Researcher: A valine near the N-terminus of bacterial Mobile mystery protein A lies between a strand and a helix of our 67-residue minibinder.

The target sequence is MKVRETARRQYIQIVDAAAAQLQTLRTPGEGWLSTLRKALGMSGAQVAARAGVSRAAVYQAERNECDGAITIAQMHKLAEAMGGRFVYAVIPDTGRVEDMIQAQARRVAKDLVLGASAHMALEQQSLPREQTAQRIDELTDELARDMPPGFWHAG

The starting binder is GIVYINYLRLRSGRRYAVIIYRDPADGSGRLPMVILDVDRPREPLNLSDDELDELDALLEEAERARQ

The two are predicted to dock like this:
């Protein structure tokens, strides 16, 4: 479908732009809320007053961030209380979105080619070894381009 | 250059341009396509799955009517 394929490429640009901006970012061990608060010289009580919550709730939120128990809504609320802005992204673990697609395509291609080779061996018909590697490479390129139904089921 | 533009309106009232153009540096003969929100053309694409299906159907109808 023309629209979905075009939109997919435009969504890739959005994700890859975020990934490129974040490649050197390291999350501070005490979390972002605590780090910004200390950079501003604010106490937990001052943040609490600005956010309309208790001092204990601010310190609990900072712990919850480190434990992964804080909501996105709470990150926004406390960042805004300090005059900051909370931003987040979901990006590829490494590289670009196309690298993720290529990795999946290779996984699917290997399963298909090696599955066919196993069947042929059981029928006493085996692929030449060098042709197996070439077939995987060729099928990888085809699958990454076409992304057929079931492409993401494996894995 | 731009070959043509389909101006499409979703049932929500949101307006989109689907732009077909020819890249003079591209000898392949393929015509690239870009989707832009008419009211917010510089913002990242923001279409739900249902809106993508609706837009695709509208584009097919518009292209059929052009012929």

How do they meet?

Modeller: All structures and outcomes here are computed, and none is an experimental measurement. That valine is V3. The target residues we discuss run from M1 to I14, mostly along a helix; higher numbers belong to the binder. The binder's third strand presents M33 and I35, a loop reaches target Y11 and I14, and its helix covers V3 and R4.

Researcher: What does L52→I + L59→H do? In the binder's helix, L52 rests against target R4 and L59 against V3.

Modeller: The modelled interface improves, and this design becomes the parent. I52 touches A7 as well as R4, H59 stays on V3, and M33 also reaches V3. D49 loses its backbone hydrogen bond to R4, and E63 its salt bridge to K2. Better packing may outweigh those losses, though neither mutation can be credited alone.

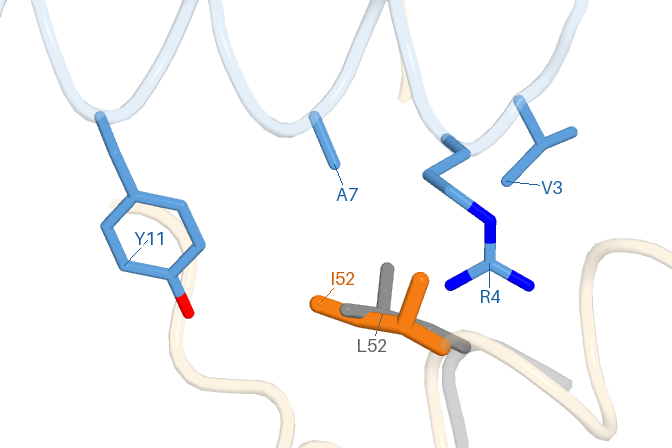
L52→I near target V3, R4, A7 and Y11, with the old side chain gray, the new one orange and target residues blue. In every panel, a dashed line is a polar contact in that particular model; only those that persist from model to model count as bonds in the text.

Researcher: And V34→H + D56→E? V34, on the strand, grazes target T6 and Q10, while D56, on the helix, lies against V3.

Modeller: Predicted binding is stronger, so both carry forward. H34 settles against Q10, and E56 keeps the V3 contact. The extra reach of either side chain could be what helps.

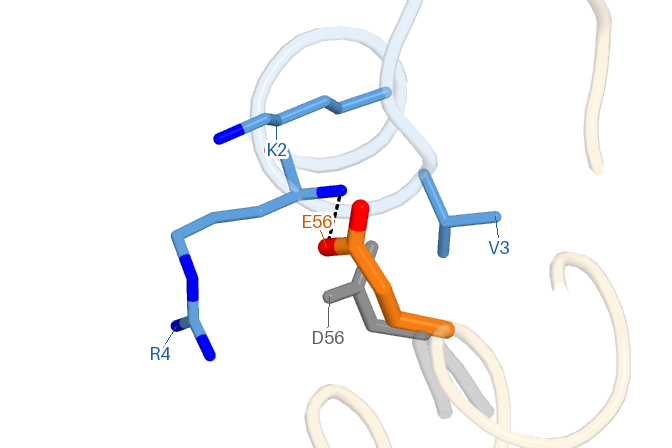
D56→E beside target K2, V3 and R4.

Researcher: What about M33→E + E56→K? M33 lies across target M1, K2, V3 and T6, and E56 touches V3.

Modeller: The design is much less likely to bind, by the model, which finds no reliable placement for it. Glutamate probably suits methionine's packed position poorly, since burying a charge costs it its water. Lysine may also be repelled by K2 and R4.

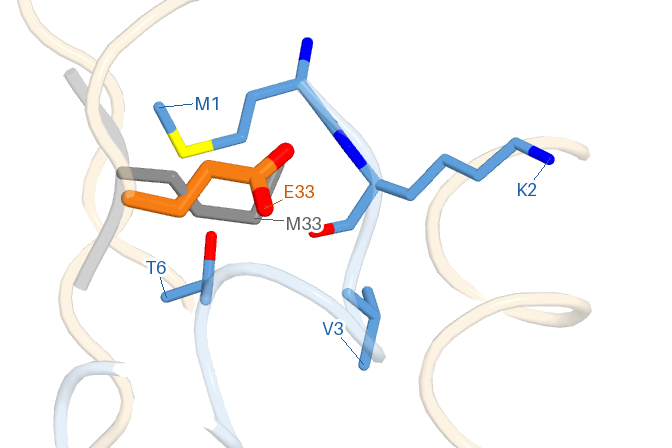
M33→E, overlaid on the parent's pose, with target M1, K2, V3 and T6.

Researcher: How does I35→S + E56→Y fare? I35 contacts target V3, T6 and A7 and has a backbone hydrogen bond to Q10; E56 sits on V3.

Modeller: Computed binding goes down sharply, and no dependable bound arrangement emerges. Small, polar serine presumably leaves a hydrophobic patch uncovered, although the bulky tyrosine may contribute too.

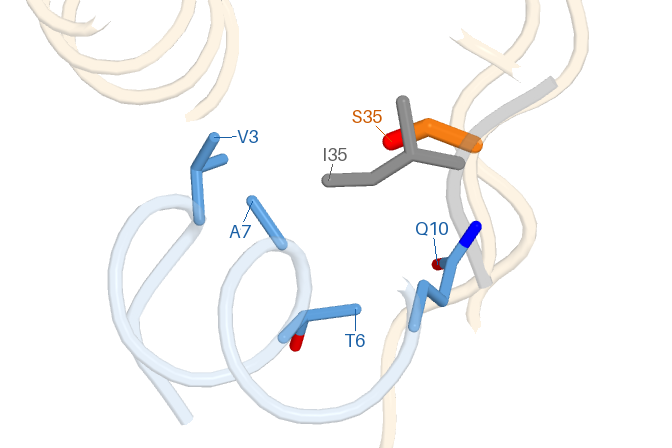
I35→S, placed on the parent's pose, with target V3, T6, A7 and Q10.

Researcher: Take H34→E + E56→L, where H34 leans on target Q10 and E56 on V3.

Modeller: That pair is predicted to be severely damaging. The docking is too uncertain for contacts to explain it. Leucine could suit a valine neighbour, but it gives up a negative charge near K2 and R4, and the effect of E34 can't be separated out.

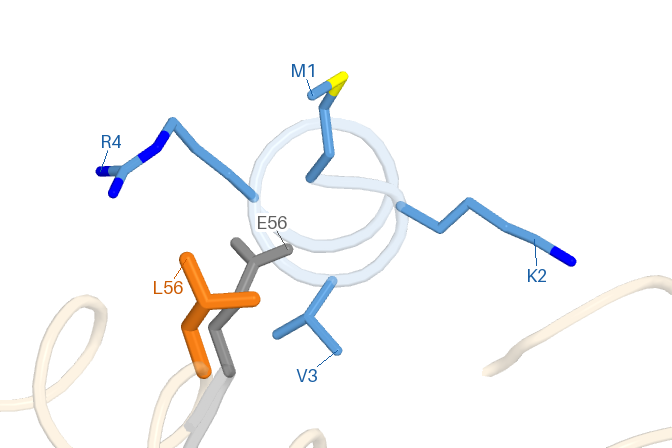
E56→L with target M1, K2, V3 and R4.

Researcher: What happens with M33→I + E56→N? M33 spans target M1, K2, V3 and T6, sharing V3 with E56.

Modeller: The modelled interface deteriorates greatly. I33 holds V3 and T6 but loses M1 and K2, while N56 still touches V3. A shorter, branched side chain seems unable to match methionine's reach, and neutralising position 56 may add to the cost.

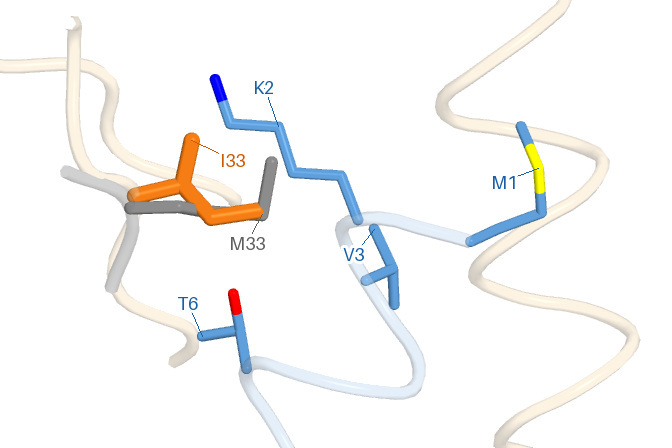
M33→I beside target M1, K2, V3 and T6.

Researcher: And H34→R + I35→V? H34 contacts target Q10; I35 covers V3, T6 and A7 and bonds to Q10 through the backbone.

Modeller: Predicted binding is weaker. R34 only brushes T6 and Q10. V35 retains T6 and the backbone bond but lets go of V3 and A7, while E56 gains a hydrogen bond to V3's backbone. Valine is a carbon smaller than isoleucine, so thinner packing is a plausible cause.

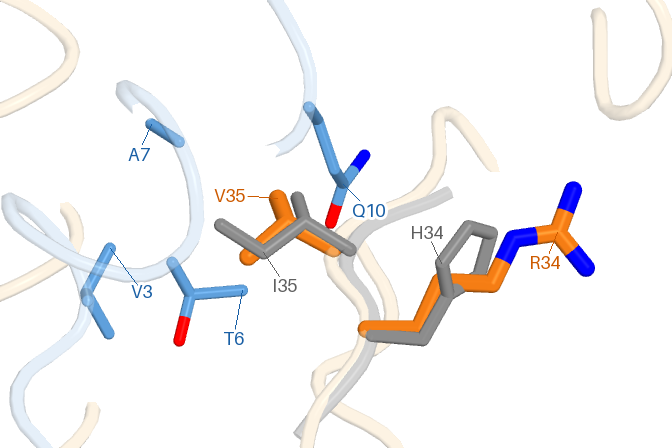
H34→R + I35→V with target V3, T6, A7 and Q10.

Researcher: What of H34→E + E56→R, again replacing side chains that touch target Q10 and V3, respectively?

Modeller: Computed binding drops steeply, with no trustworthy complex to inspect. Arginine near K2 and R4 suggests charge repulsion. However, both designs containing E34 fare badly, so position 56 may not be solely responsible.

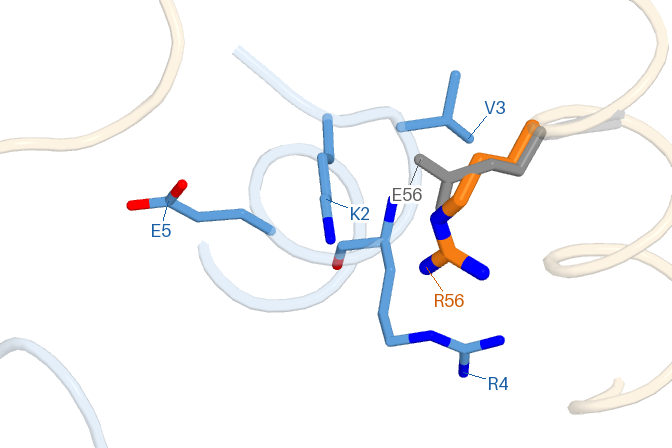
E56→R, superimposed on the parent's pose, with target K2, V3, R4 and E5.

Researcher: Consider P32→N + H34→Q. P32, on the strand, has no lasting contact with the target, and H34 rests on Q10.

Modeller: By the model, this design is more likely to bind, and it becomes the parent. N32 just skims M1, and Q34 skims T6 and Q10, so contacts don't explain the gain. Replacing proline might let the strand adopt a more comfortable shape.

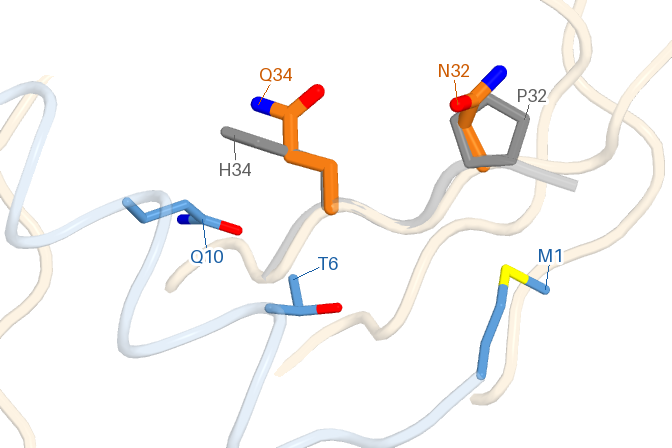
P32→N + H34→Q near target M1, T6 and Q10.

Researcher: How about M33→Q + I35→V? M33 meets target M1, K2, V3 and T6; I35 meets V3, T6, A7 and Q10.

Modeller: The modelled interface deteriorates. Q33 touches T6 and hydrogen-bonds to it and to M1's backbone, while V35 keeps only T6 and the Q10 bond. Binder V18 now reaches V3, and E56 forms a salt bridge with K2. These additions apparently don't repay the hydrophobic packing lost at both strand positions.

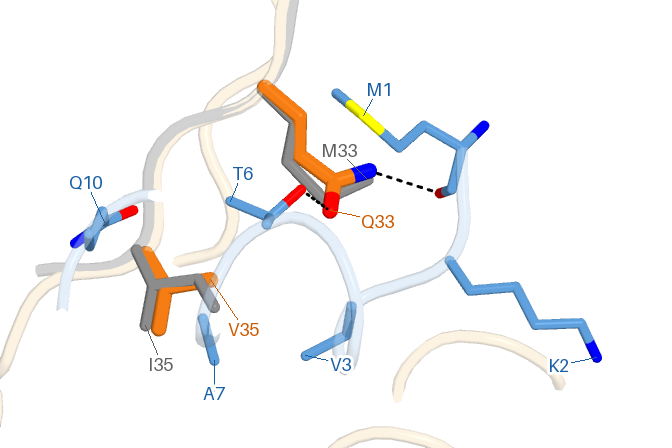
M33→Q + I35→V with target M1, K2, V3, T6, A7 and Q10.

Researcher: What comes of L45→Q + I52→W? In this parent, loop residue L45 lies against target A7 and Y11, and I52 against R4.

Modeller: Predicted binding is far weaker. W52 spreads over V3, R4, A7 and Y11 and hydrogen-bonds to Y11, but Q45 only grazes Q10, Y11 and I14. I35 loses A7, and L47 loses its backbone hydrogen bond to Y11. Tryptophan may crowd its neighbours, or polar glutamine may loosen the loop.

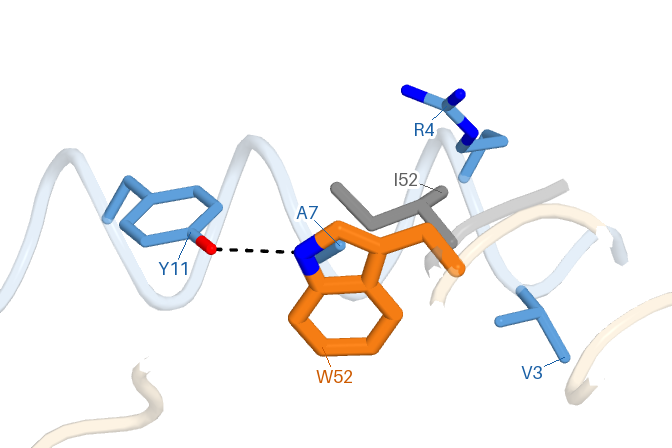
I52→W among target V3, R4, A7 and Y11.

Researcher: And I35→V + I52→L? I35 contacts target V3, T6, A7 and Q10, while I52 contacts R4.

Modeller: The combination is predicted to be damaging. L52 adds A7 and binder V18 picks up V3, but V35 again gives up both. That recurring loss suggests valine underfills the space, although the return to leucine could matter as well.

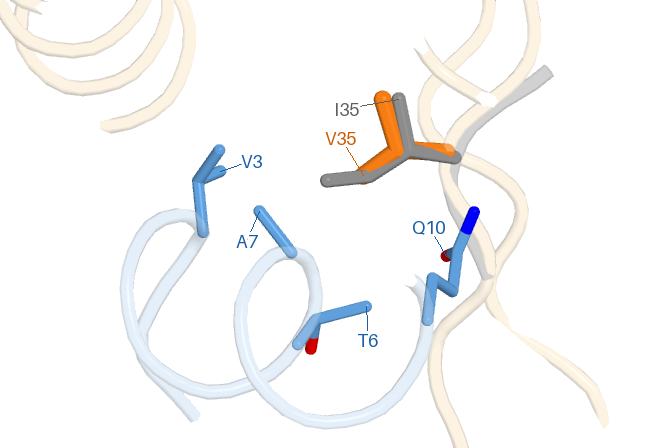
I35→V beside target V3, T6, A7 and Q10.

Researcher: What does N32→D + P44→I do? N32 lightly touches target M1, and P44, in the loop, sits against I14.

Modeller: Computed binding goes down. D32 gains a salt bridge with R9 and I44 keeps I14, so the contacts offer no explanation. Perhaps proline's rigidity helps to shape this loop.

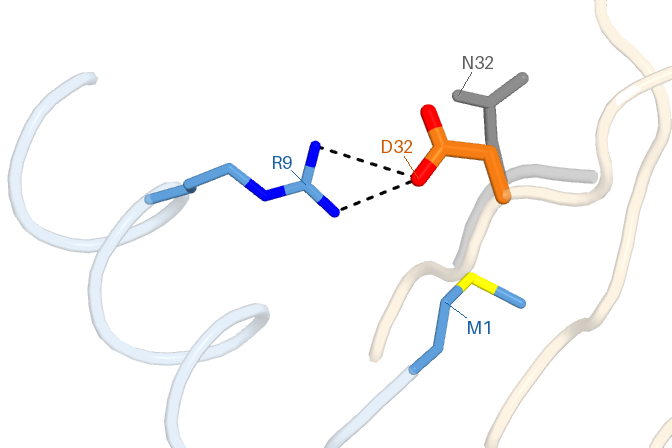
N32→D with target M1 and R9.

Researcher: Take L45→A + H59→L. L45 nestles against target A7 and Y11, and H59 against V3.

Modeller: The modelled interface deteriorates badly. A45 makes only a backbone hydrogen bond to Y11, and L59 hardly reaches V3. M33 loses V3, I35 loses A7 and L47 loses its Y11 bond, though D49 gains a salt bridge to R4 and I52 touches V3. The I35 and L47 losses accompany both replacements of L45, suggesting that leucine seats the loop and neighbouring strand.

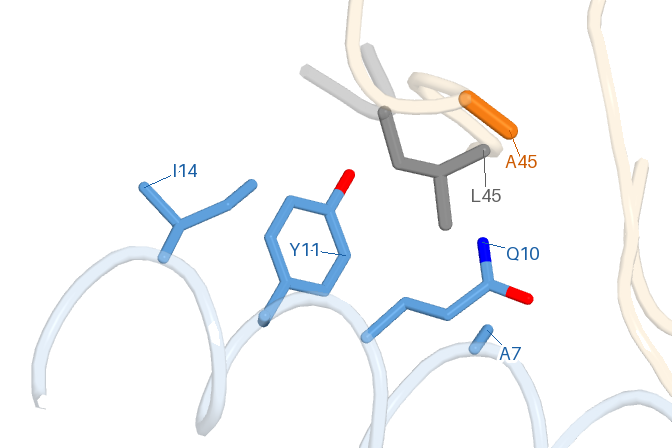
L45→A near target A7, Q10, Y11 and I14.

Researcher: How does I35→G + H59→I fare? Both original residues touch target V3, and I35 also meets T6, A7 and Q10.

Modeller: The model rates it far less likely to bind and cannot place it with confidence. Glycine removes the side chain and tends to destabilise strands, either of which could explain this, but I59's share is unknown.

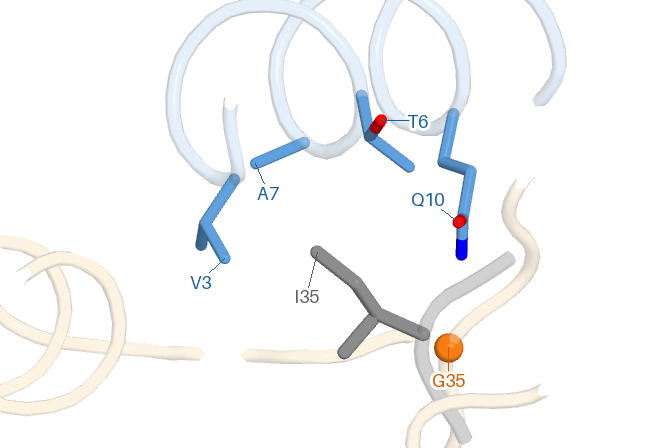
I35→G, overlaid on the parent's pose, with target V3, T6, A7 and Q10.

Researcher: What about I35→V + E56→D? I35 has those same partners, and in this parent E56 touches target K2 and V3 and forms a salt bridge with R4.

Modeller: Predicted binding is weaker. V35 loses V3 and A7, while binder V18 reaches V3. D56 touches V3 and hydrogen-bonds to the backbone of V3 and R4, but lacks the salt bridge. Both mutations preserve chemistry while shortening the side chain, which suggests that reach matters at one position or both.

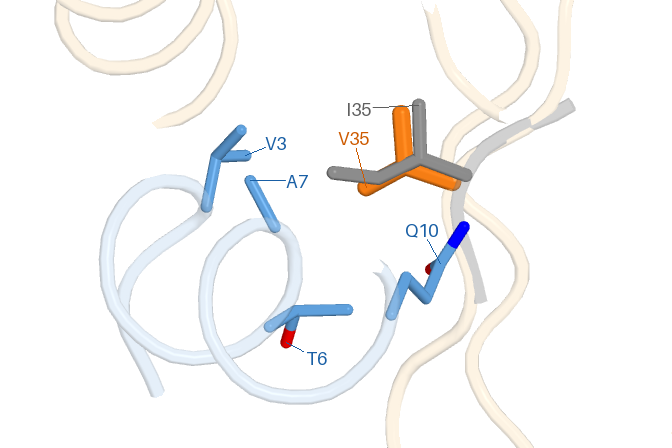
I35→V against target V3, T6, A7 and Q10.

Researcher: Which design comes out best overall?

Modeller: The one carrying P32→N + V34→Q + L52→I + D56→E + L59→H. Its predicted binding is much stronger than the starting design's, and its interface is modelled with confidence.

Its sequence is GIVYINYLRLRSGRRYAVIIYRDPADGSGRLNMQILDVDRPREPLNLSDDEIDELEALHEEAERARQ

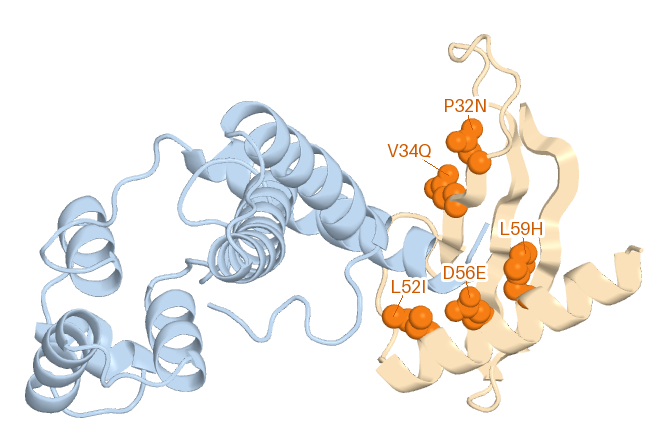
The whole final complex, with the target pale blue, the binder pale orange and side chains that differ from the start as orange spheres.

Researcher: So what does this target want from a binder?

Modeller: The predictions favor hydrophobic cover over target V3, T6 and A7, with long, flexible M33 and branched I35 on the strand, and a backbone hydrogen bond from I35 to Q10. In the loop, they favor L45 against A7 and Y11, P44 against I14, and L47's backbone bond to Y11. On the helix, L55 and H59 flank V3 and I52 rests on R4, while acidic D53 and E56 pair with R4's charge. Neutral polar residues suit positions 32 and 34 despite making little contact.

The predictions argue against polar or shorter side chains at 33, anything smaller tried at 35, small or polar residues at 45, tryptophan at 52, glutamate at 34, and giving up glutamate at 56. Because mutations come in pairs, each preference is an inference. Extra hydrogen bonds or salt bridges do not rescue predicted binding in any design here that loses the central packing.